The surface covered by this binder, on a 4'-phosphopantetheinyl transferase domain-containing protein from Pseudonocardiaceae, combined a hydrophobic patch of tryptophan, leucine and proline side chains with a neighbouring polar region bearing both acidic and basic groups. The binder was a helical minibinder of 74 residues that faced the target with its second and third helices.

Target sequence: MFTRTRIVRVAAGIWVATGPLPRGMRESAAAWRLLRRLLRVVVPSAAADDVVTHPGGKPYLRGHRELGISVSHDRGAVAACVGVDRAVGVDVQVPDGSLERAWAWTVREALVKTTGEGLAGRPWDIDVPPGRGSGTWRSCHWVSLRGRSSIPVSYAYRKEAR

Starting binder sequence: NDDDERRLRREVREMDRLLRRIRREVEPDDAETFLMVERRWRKSVGDFTNAEQVARFRRLVERIFDDVRRRRRR

A model of the two together, with the target as the first chain:
């Protein structure tokens, strides 16, 4: 379980935050609170902006369409991701069985969240070699936070800036 | 309004019924696919705000399940 909030600039223009679930807070609300905390660090003017969803469910900031955003939560762990001029996706998974399966699932989920496809992107068909810490799939790069997170967390972003 | 909330709850129940059916009928070789589907549903259900969002998700899952079953008939 995460014991404290961490914010890391993981690449040029891309930040990931992870943290625990505050007592009495729903996981979804905690994940969005973490995203807003991350935005206060990265682009303070965006931190209070309205979150809207595309018809396919991918969120965006009404007044800051240039910022890619993503949140994830699982069993008391929350994660958030911001990309400047980049579509991004993030996923966290507390293992329920194989640790390597959990790492692979976080990659697949982060990728289809980056494209906005969700299940239509057929995440079960994405090849994630065991133990691999980064890779590419279509127009996206993905990175697993191996060695930097005790709970599986992966993020993805489009190769080209928006 | 109350009508929109009732439609949303109905669609959530329909999605839950679909997942239970899939769990009963899926072949072992396809189980991982539907574990991913179920995991995504469980993480997303609190974020859906209207019935159409859930219905689109359910129809997509139905298409995936039908496609998987067609492959097994060969």
């Amino acid at each position: 379980m995460f014991t404290r909030t961490r914010i890391v600039r993981v690449a040029a223009g891309i930040w990931v935050a992870t943290g625990p679930l505050p007592r009495g807070m729903r996981e979804s609300a905690a994940a969005w609170r973490l995203l807003r905390r991350l935005l206060r660090v990265v682009v303070p003017s965006a931190a209070a902006d309205d979150v809207v969803t595309h018809p396919g469910g991918k969120p965006y900031l009404r007044g800051h369409r240039e910022l890619g955003i993503s949140v994830s939560h699982d069993r008391g762990a929350v994660a958030a991701c911001v990309g400047v001029d980049r579509a991004v996706g993030v996923d966290v998974q507390v293992p329920d069985g194989s640790l390597e399966r959990a790492w692979a699932w976080t990659v697949r989920e982060a990728l289809v969240k980056t494209t906005g496809e969700g299940l239509a992107g057929r995440p079960w068909d994405i090849d994630v070699p065991p133990g691999r810490g980064s890779g590419t799939w279509r127009s996206c790069h993905w990175v697993s936070l191996r060695g930097r997170s005790s709970i599986p967390v992966s993020y993805a972003y489009r190769k080209e800036a928006r | 309004n109350d009508d929109d909330e009732r439609r949303l709850r109905r669609e959530v129940r329909e999605m839950d019924r679909l997942l239970r059916r899939i769990r009963r009928e899926v072949e072992p070789d396809d189980a991982e696919t539907f574990l991913m589907v179920e995991r995504r549903w469980r993480k997303s259900v609190g974020d859906f705000t209207n019935a159409e969002q859930v219905a689109r998700f359910r129809r997509l899952v139905e298409r995936i399940f039908d496609d998987v079953r067609r492959r097994r008939r060969r």

All structures and effects on binding described here came from computational prediction, not from laboratory measurement. Each step applied one or more swaps to the parent sequence, meaning the best binder design up to that point, and was judged against it.

Step 1 was Leu35Val + Val61Pro. Leu35, in helix 2, rested on target Trp105, while Val61, in helix 3, only grazed target Leu119. Following these swaps, the complex was predicted to be far less stable, and the pair was discarded. No reliable binding arrangement emerged. Proline lacks a backbone amide hydrogen and may have disrupted helix 3, although its effect was not isolated.

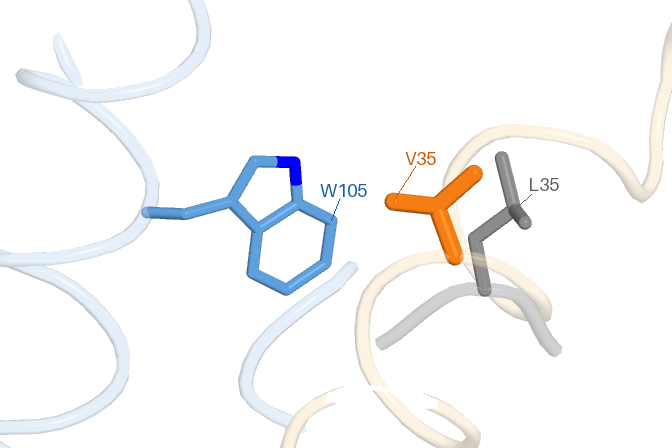
Leu35Val beside target Trp105, with the old side chain in gray, the new one in orange and the target residue in blue. In every panel, a dashed line is a polar contact in that particular model; the description keeps to bonds found in a majority of the models.

Step 2 was Val37Ile + Gln53Glu. Val37, in helix 2, lay against target Leu119, and Gln53, in helix 3, brushed target Thr53. For this binder, the pair was predicted to help binding, and both swaps entered the parent sequence. Ile37 reached target Trp124 as well as Leu119, while Glu53 had no persistent partner. Binder Met36 and Arg40 also settled against target Glu109, and binder Asp47 gained a hydrogen bond to target His73. Fuller coverage of the hydrophobic patch may have contributed, but neither swap could be credited alone.

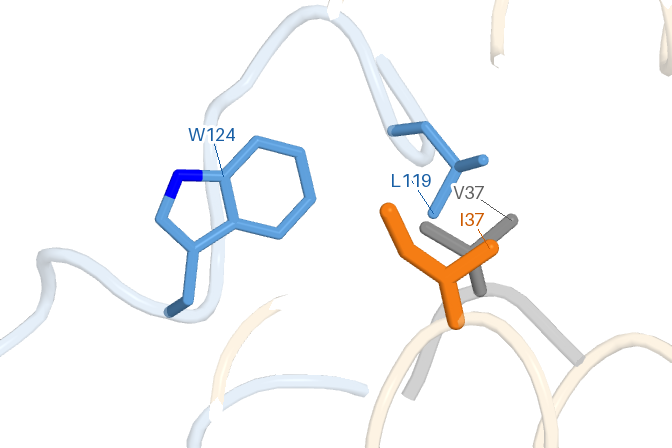
Val37Ile beside target Leu119 and Trp124.

Step 3, Arg40Gln, replaced a helix 2 residue that touched target Leu119 and formed a salt bridge with target Glu109. The swap was a predicted loss for binding and was not kept. Gln40 still met Glu109, but without the salt bridge or the Leu119 contact, suggesting that both the charge and the length of arginine were useful.

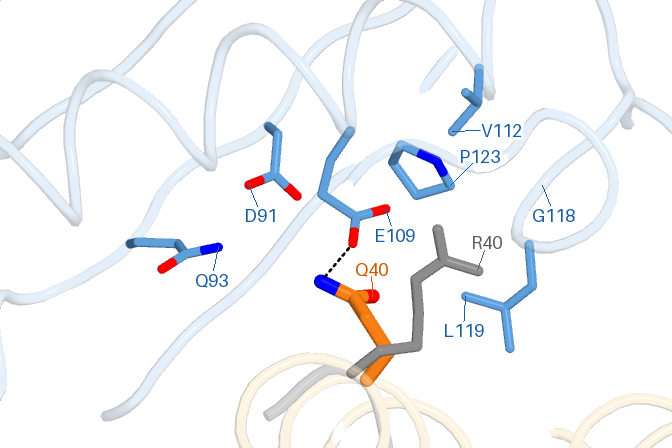
Arg40Gln among target residues including Glu109, Gly118 and Leu119.

Step 4, Met36Glu, changed a helix 2 side chain nestled among target Trp105, Arg108, Glu109, Pro123 and Trp124. The computed result pointed to a large loss in affinity, so methionine stayed. Glu36 retained only Trp105, and binder Leu35 and Arg39 both lost their contact with that ring. A carboxylate was probably ill suited to a largely nonpolar site that also held the acidic Glu109.

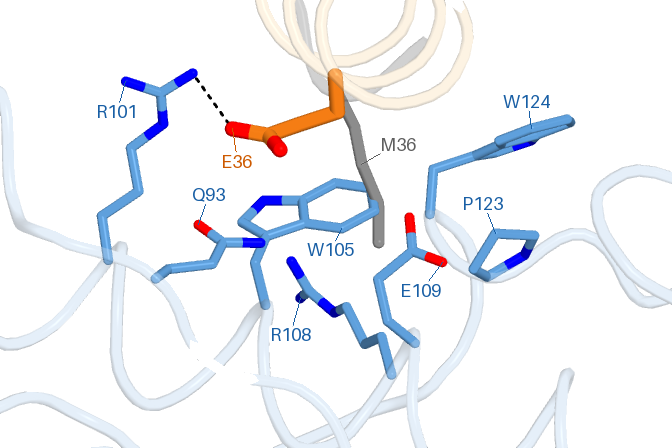
Met36Glu among target residues including Trp105, Arg108, Glu109, Pro123 and Trp124.

Step 5 was Ile37Val + Val68Ile. Ile37 contacted target Leu119 and Trp124, whereas Val68, in helix 3, had no lasting target contact. The variant was predicted to bind about as tightly as the parent sequence, which was retained. Val37 reached both target residues this time, Ile68 stayed off the interface, and binder Arg39 gained a hydrogen bond to target Gln93. Either branched hydrophobic residue thus seemed adequate at position 37, weakening the case that isoleucine explained step 2.

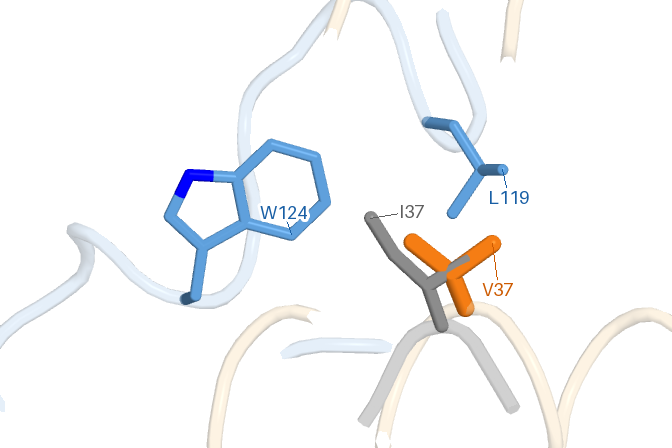
Ile37Val beside target Leu119 and Trp124.

Step 6 applied Leu35Val alone, shortening a side chain that leaned on target Trp105. For this swap, modelled binding was lower, and leucine was kept. Val35 still touched Trp105, but binder Met36 lost contact with target Trp124. The shorter, beta-branched residue may have shifted how helix 2 sat on the patch.

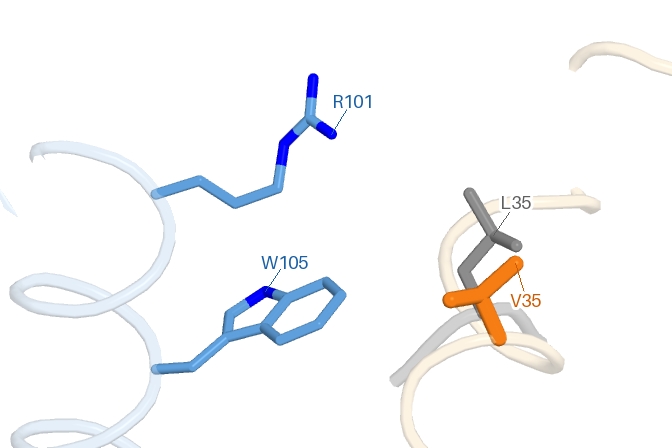
Leu35Val beside target Arg101 and Trp105.

Step 7, Asp47Asn, neutralized a helix 2 residue that was hydrogen-bonded to target His73. Following the swap, the modelled complex was much less stable, and the parent sequence stood. Asn47 lost that bond and only skimmed target Ser28, while binder Lys43 no longer lay against target Asp74. Because the two side chains are similar in size, the carboxylate, a stronger hydrogen-bond acceptor, was probably what mattered.

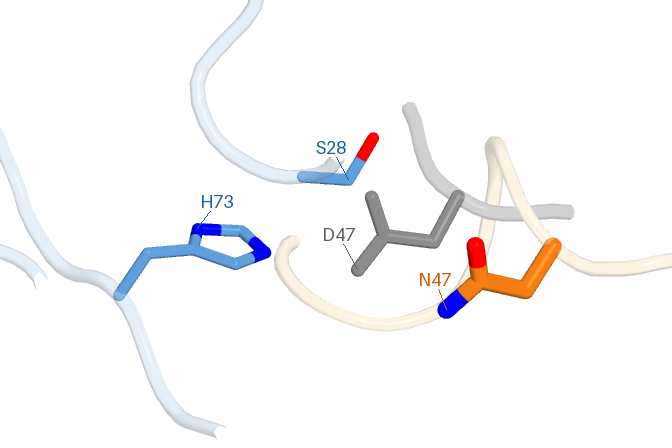
Asp47Asn beside target Ser28 and His73.

Step 8, Ile37Gln, put an amide where isoleucine had met target Leu119 and Trp124. For this binder, the swap was predicted to hinder binding severely, and it was rejected. The binder could not be placed with confidence, so no new contacts could be assigned. A polar group was presumably a poor partner for these nonpolar side chains.

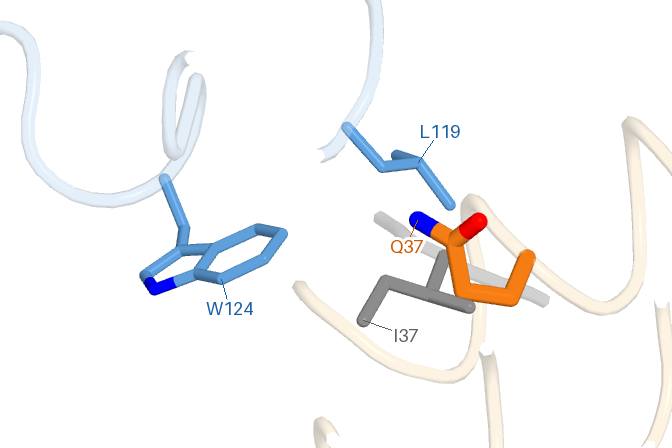
Ile37Gln with target Leu119 and Trp124.

Step 9 was Ile37Thr + Gly46Ile. Ile37 spanned target Leu119 and Trp124, and Gly46, further along helix 2, hydrogen-bonded through its backbone to target Arg26. The pair was a computed loss for binding and was dropped. Thr37 kept only Leu119, and Ile46 touched target His73 instead of bonding to Arg26. Packing of binder Met36 and Arg40 against target Glu109 also disappeared, as did that of binder Lys43 against target Asp74. Reduced hydrophobic contact at 37, added bulk at 46, or both could have been responsible.

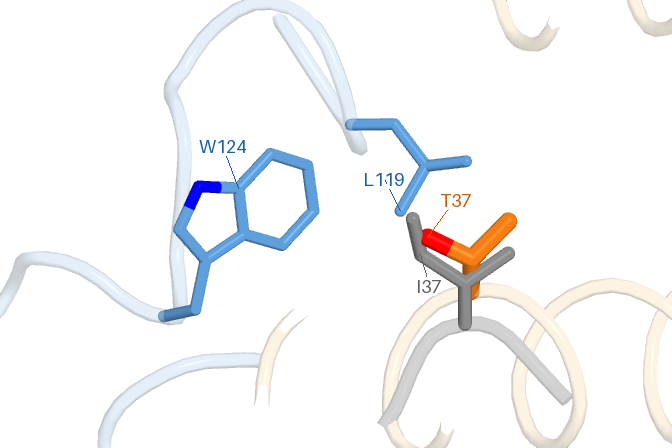
Ile37Thr beside target Leu119 and Trp124.

Step 10, Glu32Trp, replaced a helix 2 residue that lay against target Trp105 and formed a salt bridge with target Arg108. The prediction indicated a large drop in affinity, and glutamate was retained. Trp32 rested on target Arg101 instead. Binder Leu35 lost target Trp105, and binder Met36 lost target Arg108 and Glu109. The bulky, neutral ring probably both removed a useful charge pairing and unsettled its neighbours.

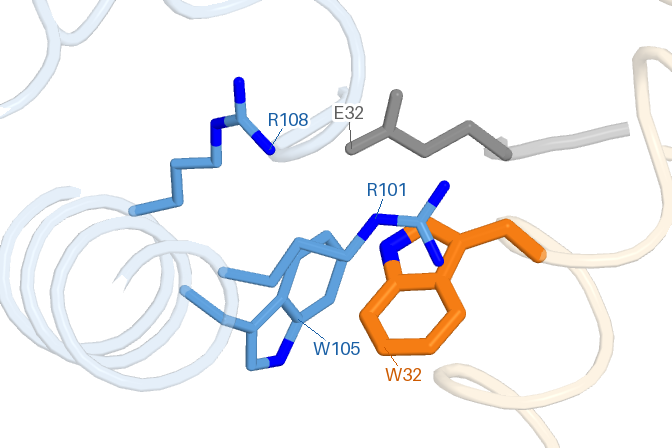
Glu32Trp with target Arg101, Trp105 and Arg108.

Step 11, Met36Trp, enlarged the residue lodged among target Trp105, Arg108, Glu109, Pro123 and Trp124. The variant was expected to bind more loosely and was not adopted. Trp36 touched only target Gln93 and Trp105, while binder Leu35 and Arg39 came away from Trp105. Hydrophobicity alone appeared insufficient, and the site probably preferred a slender, flexible chain.

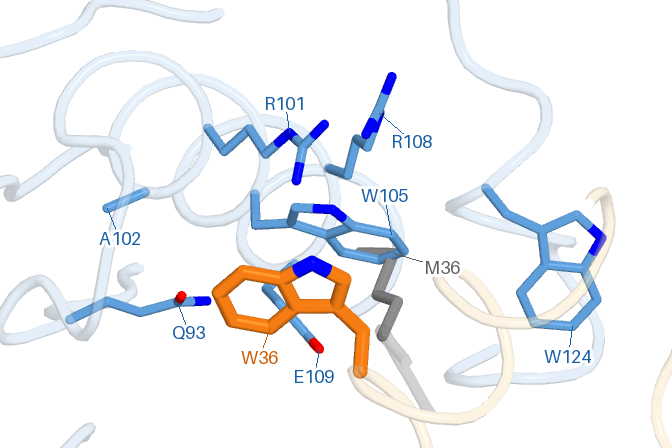
Met36Trp among target residues including Gln93, Trp105, Arg108 and Trp124.

Step 12, Ile64Tyr, changed a helix 3 residue in contact with target Leu119 and Trp124. For this swap, predicted binding was far lower, so isoleucine remained. Tyr64 kept Trp124 but exchanged Leu119 for target Arg122. Binder Ile37 also lost Leu119, and binder Met36 lost target Glu109, suggesting that the larger ring disturbed the hydrophobic cluster shared by the two helices.

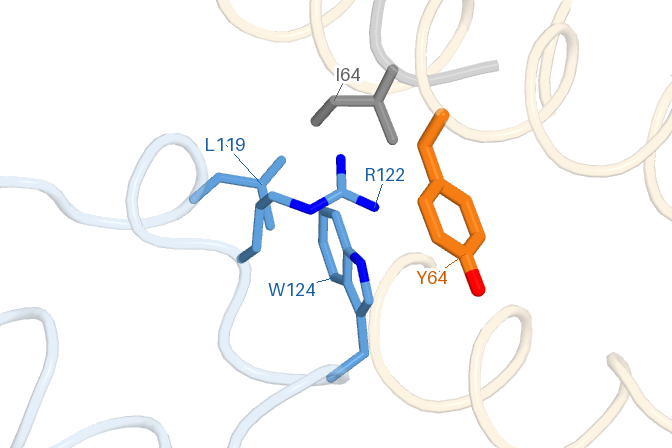
Ile64Tyr with target Leu119, Arg122 and Trp124.

Step 13, Arg39Glu, reversed a charge in helix 2. Arg39 formed a salt bridge with target Asp74 but sat near the like-charged target Arg75. It also touched target Gln93 and Trp105 and hydrogen-bonded to the backbone of target Val94. Following the swap, the complex was predicted to be more stable, and Glu39 joined the parent sequence. Glu39 kept the Trp105 contact and hydrogen-bonded to Gln93, as binder Lys43 now did too. Binder Arg42 took over the bridge to Asp74, along with the proximity to Arg75. The gain probably arose from this reorganized polar network.

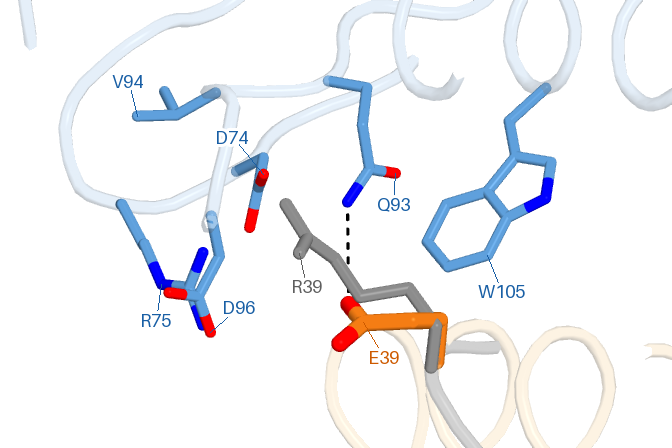
Arg39Glu among target residues including Asp74, Arg75, Gln93 and Trp105.

Step 14, Glu11Ala, altered a helix 1 residue with no consistent target contact. For this binder, the swap was predicted to be binding-neutral, and it was not carried forward. Ala11 likewise stayed clear of the target, although binder Arg40 shifted its packing from target Glu109 to Gly118. Distance from the interface probably explained the tolerance.

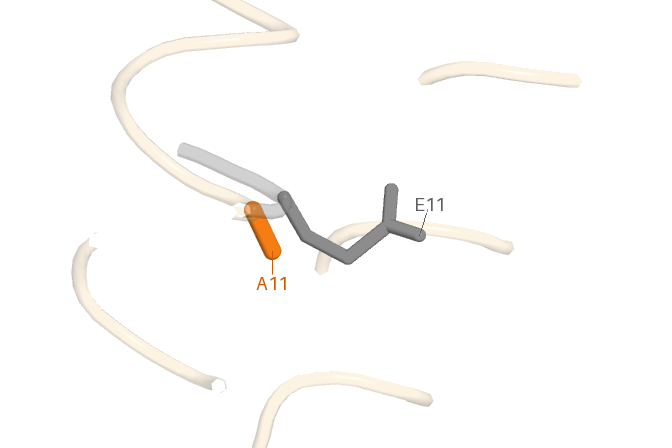
Glu11Ala, with no target residue near enough to be drawn.

Step 15, Arg42Glu, reversed the charge of the helix 2 residue that paired with target Asp74 near target Arg75. The swap was a large predicted loss for binding and was discarded. Glu42 found no stable partner. Binder Glu39 lost its hydrogen bond to target Gln93 and formed a salt bridge with Arg75, while also lying close to the acidic Asp74. Binder Met36 and Arg40 lost packing against target Glu109. A positive partner for Asp74 appeared to hold this network in place.

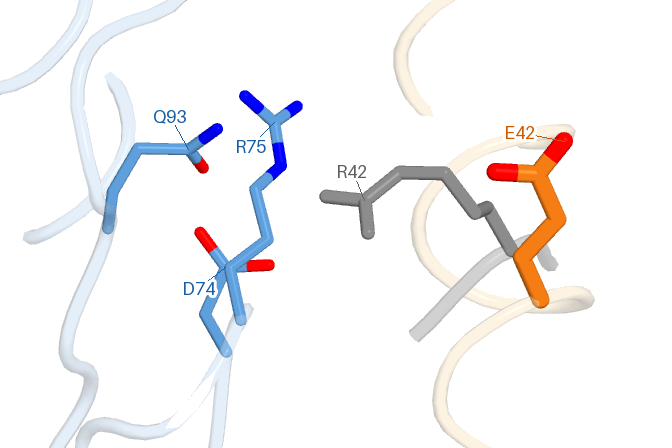
Arg42Glu with target Asp74, Arg75 and Gln93.

Step 16 was Glu32Leu + Ile37Glu. In this parent sequence, Glu32 formed a salt bridge with target Arg101 and a hydrogen bond with target Trp105, while Ile37 lay on target Leu119 and Trp124. The modelling suggested a large loss in affinity, and neither swap was kept. No dependable complex was obtained. Removing a paired charge and placing another against the hydrophobic patch were both plausible causes, but they could not be separated.

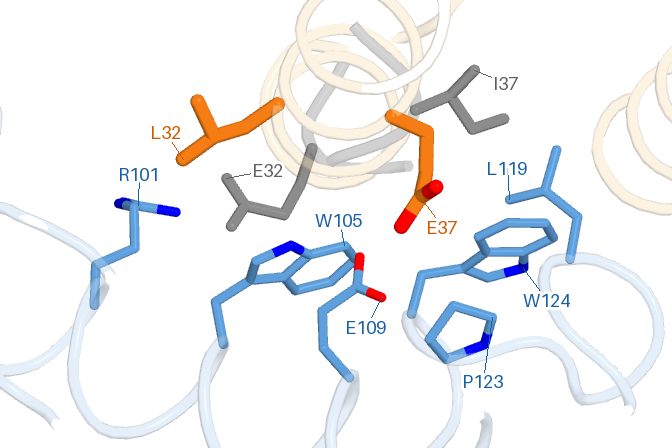
Glu32Leu + Ile37Glu among target residues including Arg101, Trp105, Leu119 and Trp124.

Step 17 was Glu39Gln + Arg42Met. Glu39 hydrogen-bonded to target Gln93 and touched target Trp105, and Arg42 paired with target Asp74. The variant was predicted to bind far more loosely, leaving the parent sequence unchanged. Gln39 kept only Trp105, and Met42 made no sustained contact. Hydrogen bonds from binder Lys43 to target Gln93 and from binder Gly46 to target Arg26 were also lost. Neutralizing both positions probably dismantled the polar network, though each swap's share was unknown.

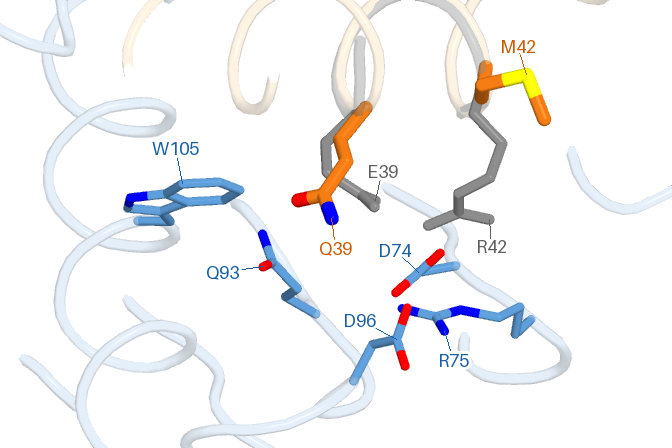
Glu39Gln + Arg42Met among target residues including Asp74, Arg75, Gln93 and Trp105.

Step 18 was Glu39Leu + Gly46Gln. Glu39 engaged target Gln93 and Trp105, and the Gly46 backbone bonded to target Arg26. For this pair, computed binding was much lower, and it was rejected. Leu39 still touched Trp105, but neither it nor binder Lys43 bonded to Gln93. Gln46 hydrogen-bonded to the backbone of target Glu27 and Ser28 in place of the Arg26 link. New contacts elsewhere, including one from the Lys43 backbone to target His73, apparently did not compensate. The lost Gln93 bonds were a plausible cause, as was the replacement of glycine.

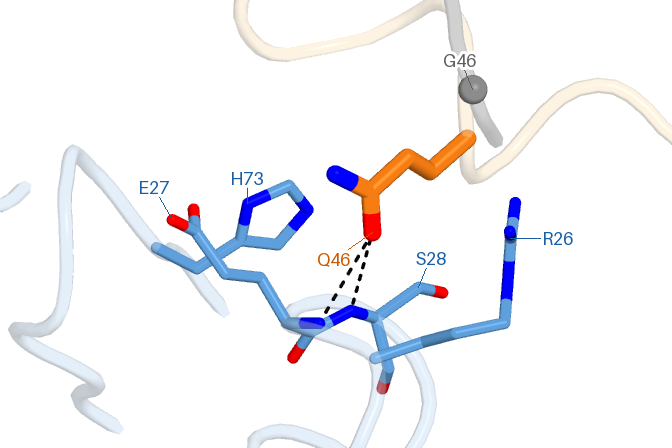
Gly46Gln with target Arg26, Glu27, Ser28 and His73.

The best design overall was the product of step 13. It carried Val37Ile + Arg39Glu + Gln53Glu and was predicted to bind far better than the starting design, with a confidently modelled interface.

Final binder sequence: NDDDERRLRREVREMDRLLRRIRREVEPDDAETFLMIEERWRKSVGDFTNAEEVARFRRLVERIFDDVRRRRRR

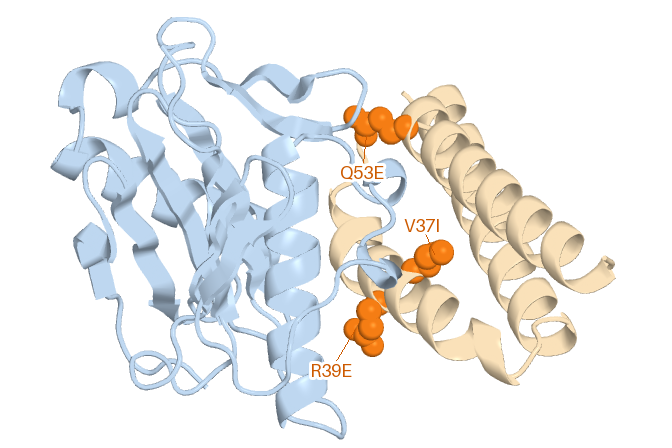
The whole final complex, with the target in pale blue, the binder in pale orange and the side chains that differ from the start as orange spheres.

Taken together, the predictions favored moderately sized nonpolar side chains over the target's hydrophobic patch. These were a flexible methionine at binder position 36, between target Trp105 and Trp124, isoleucine or valine at 37, and isoleucine at 64. Binder Thr33, Phe57 and Leu60 completed this face but were never varied. Leucine was preferred to valine at 35, although it was not among the final design's contacts.

Around that patch, the predictions favored matched charges and hydrogen bonds. Binder Glu32 engaged target Arg101 or Arg108, binder Arg40 paired with target Glu109, and binder Asp47 bonded to target His73. Binder Glu39, Arg42 and Lys43 appeared to act together on target Asp74, Asp91 and Gln93. Glycine remained the safest choice at binder position 46, though it was only ever replaced alongside another swap. The predictions disfavored polar or charged residues at 36 and 37, large aromatic rings at 32, 36 and 64, removal or reversal of the final design's matched charges and, less certainly, proline within helix 3.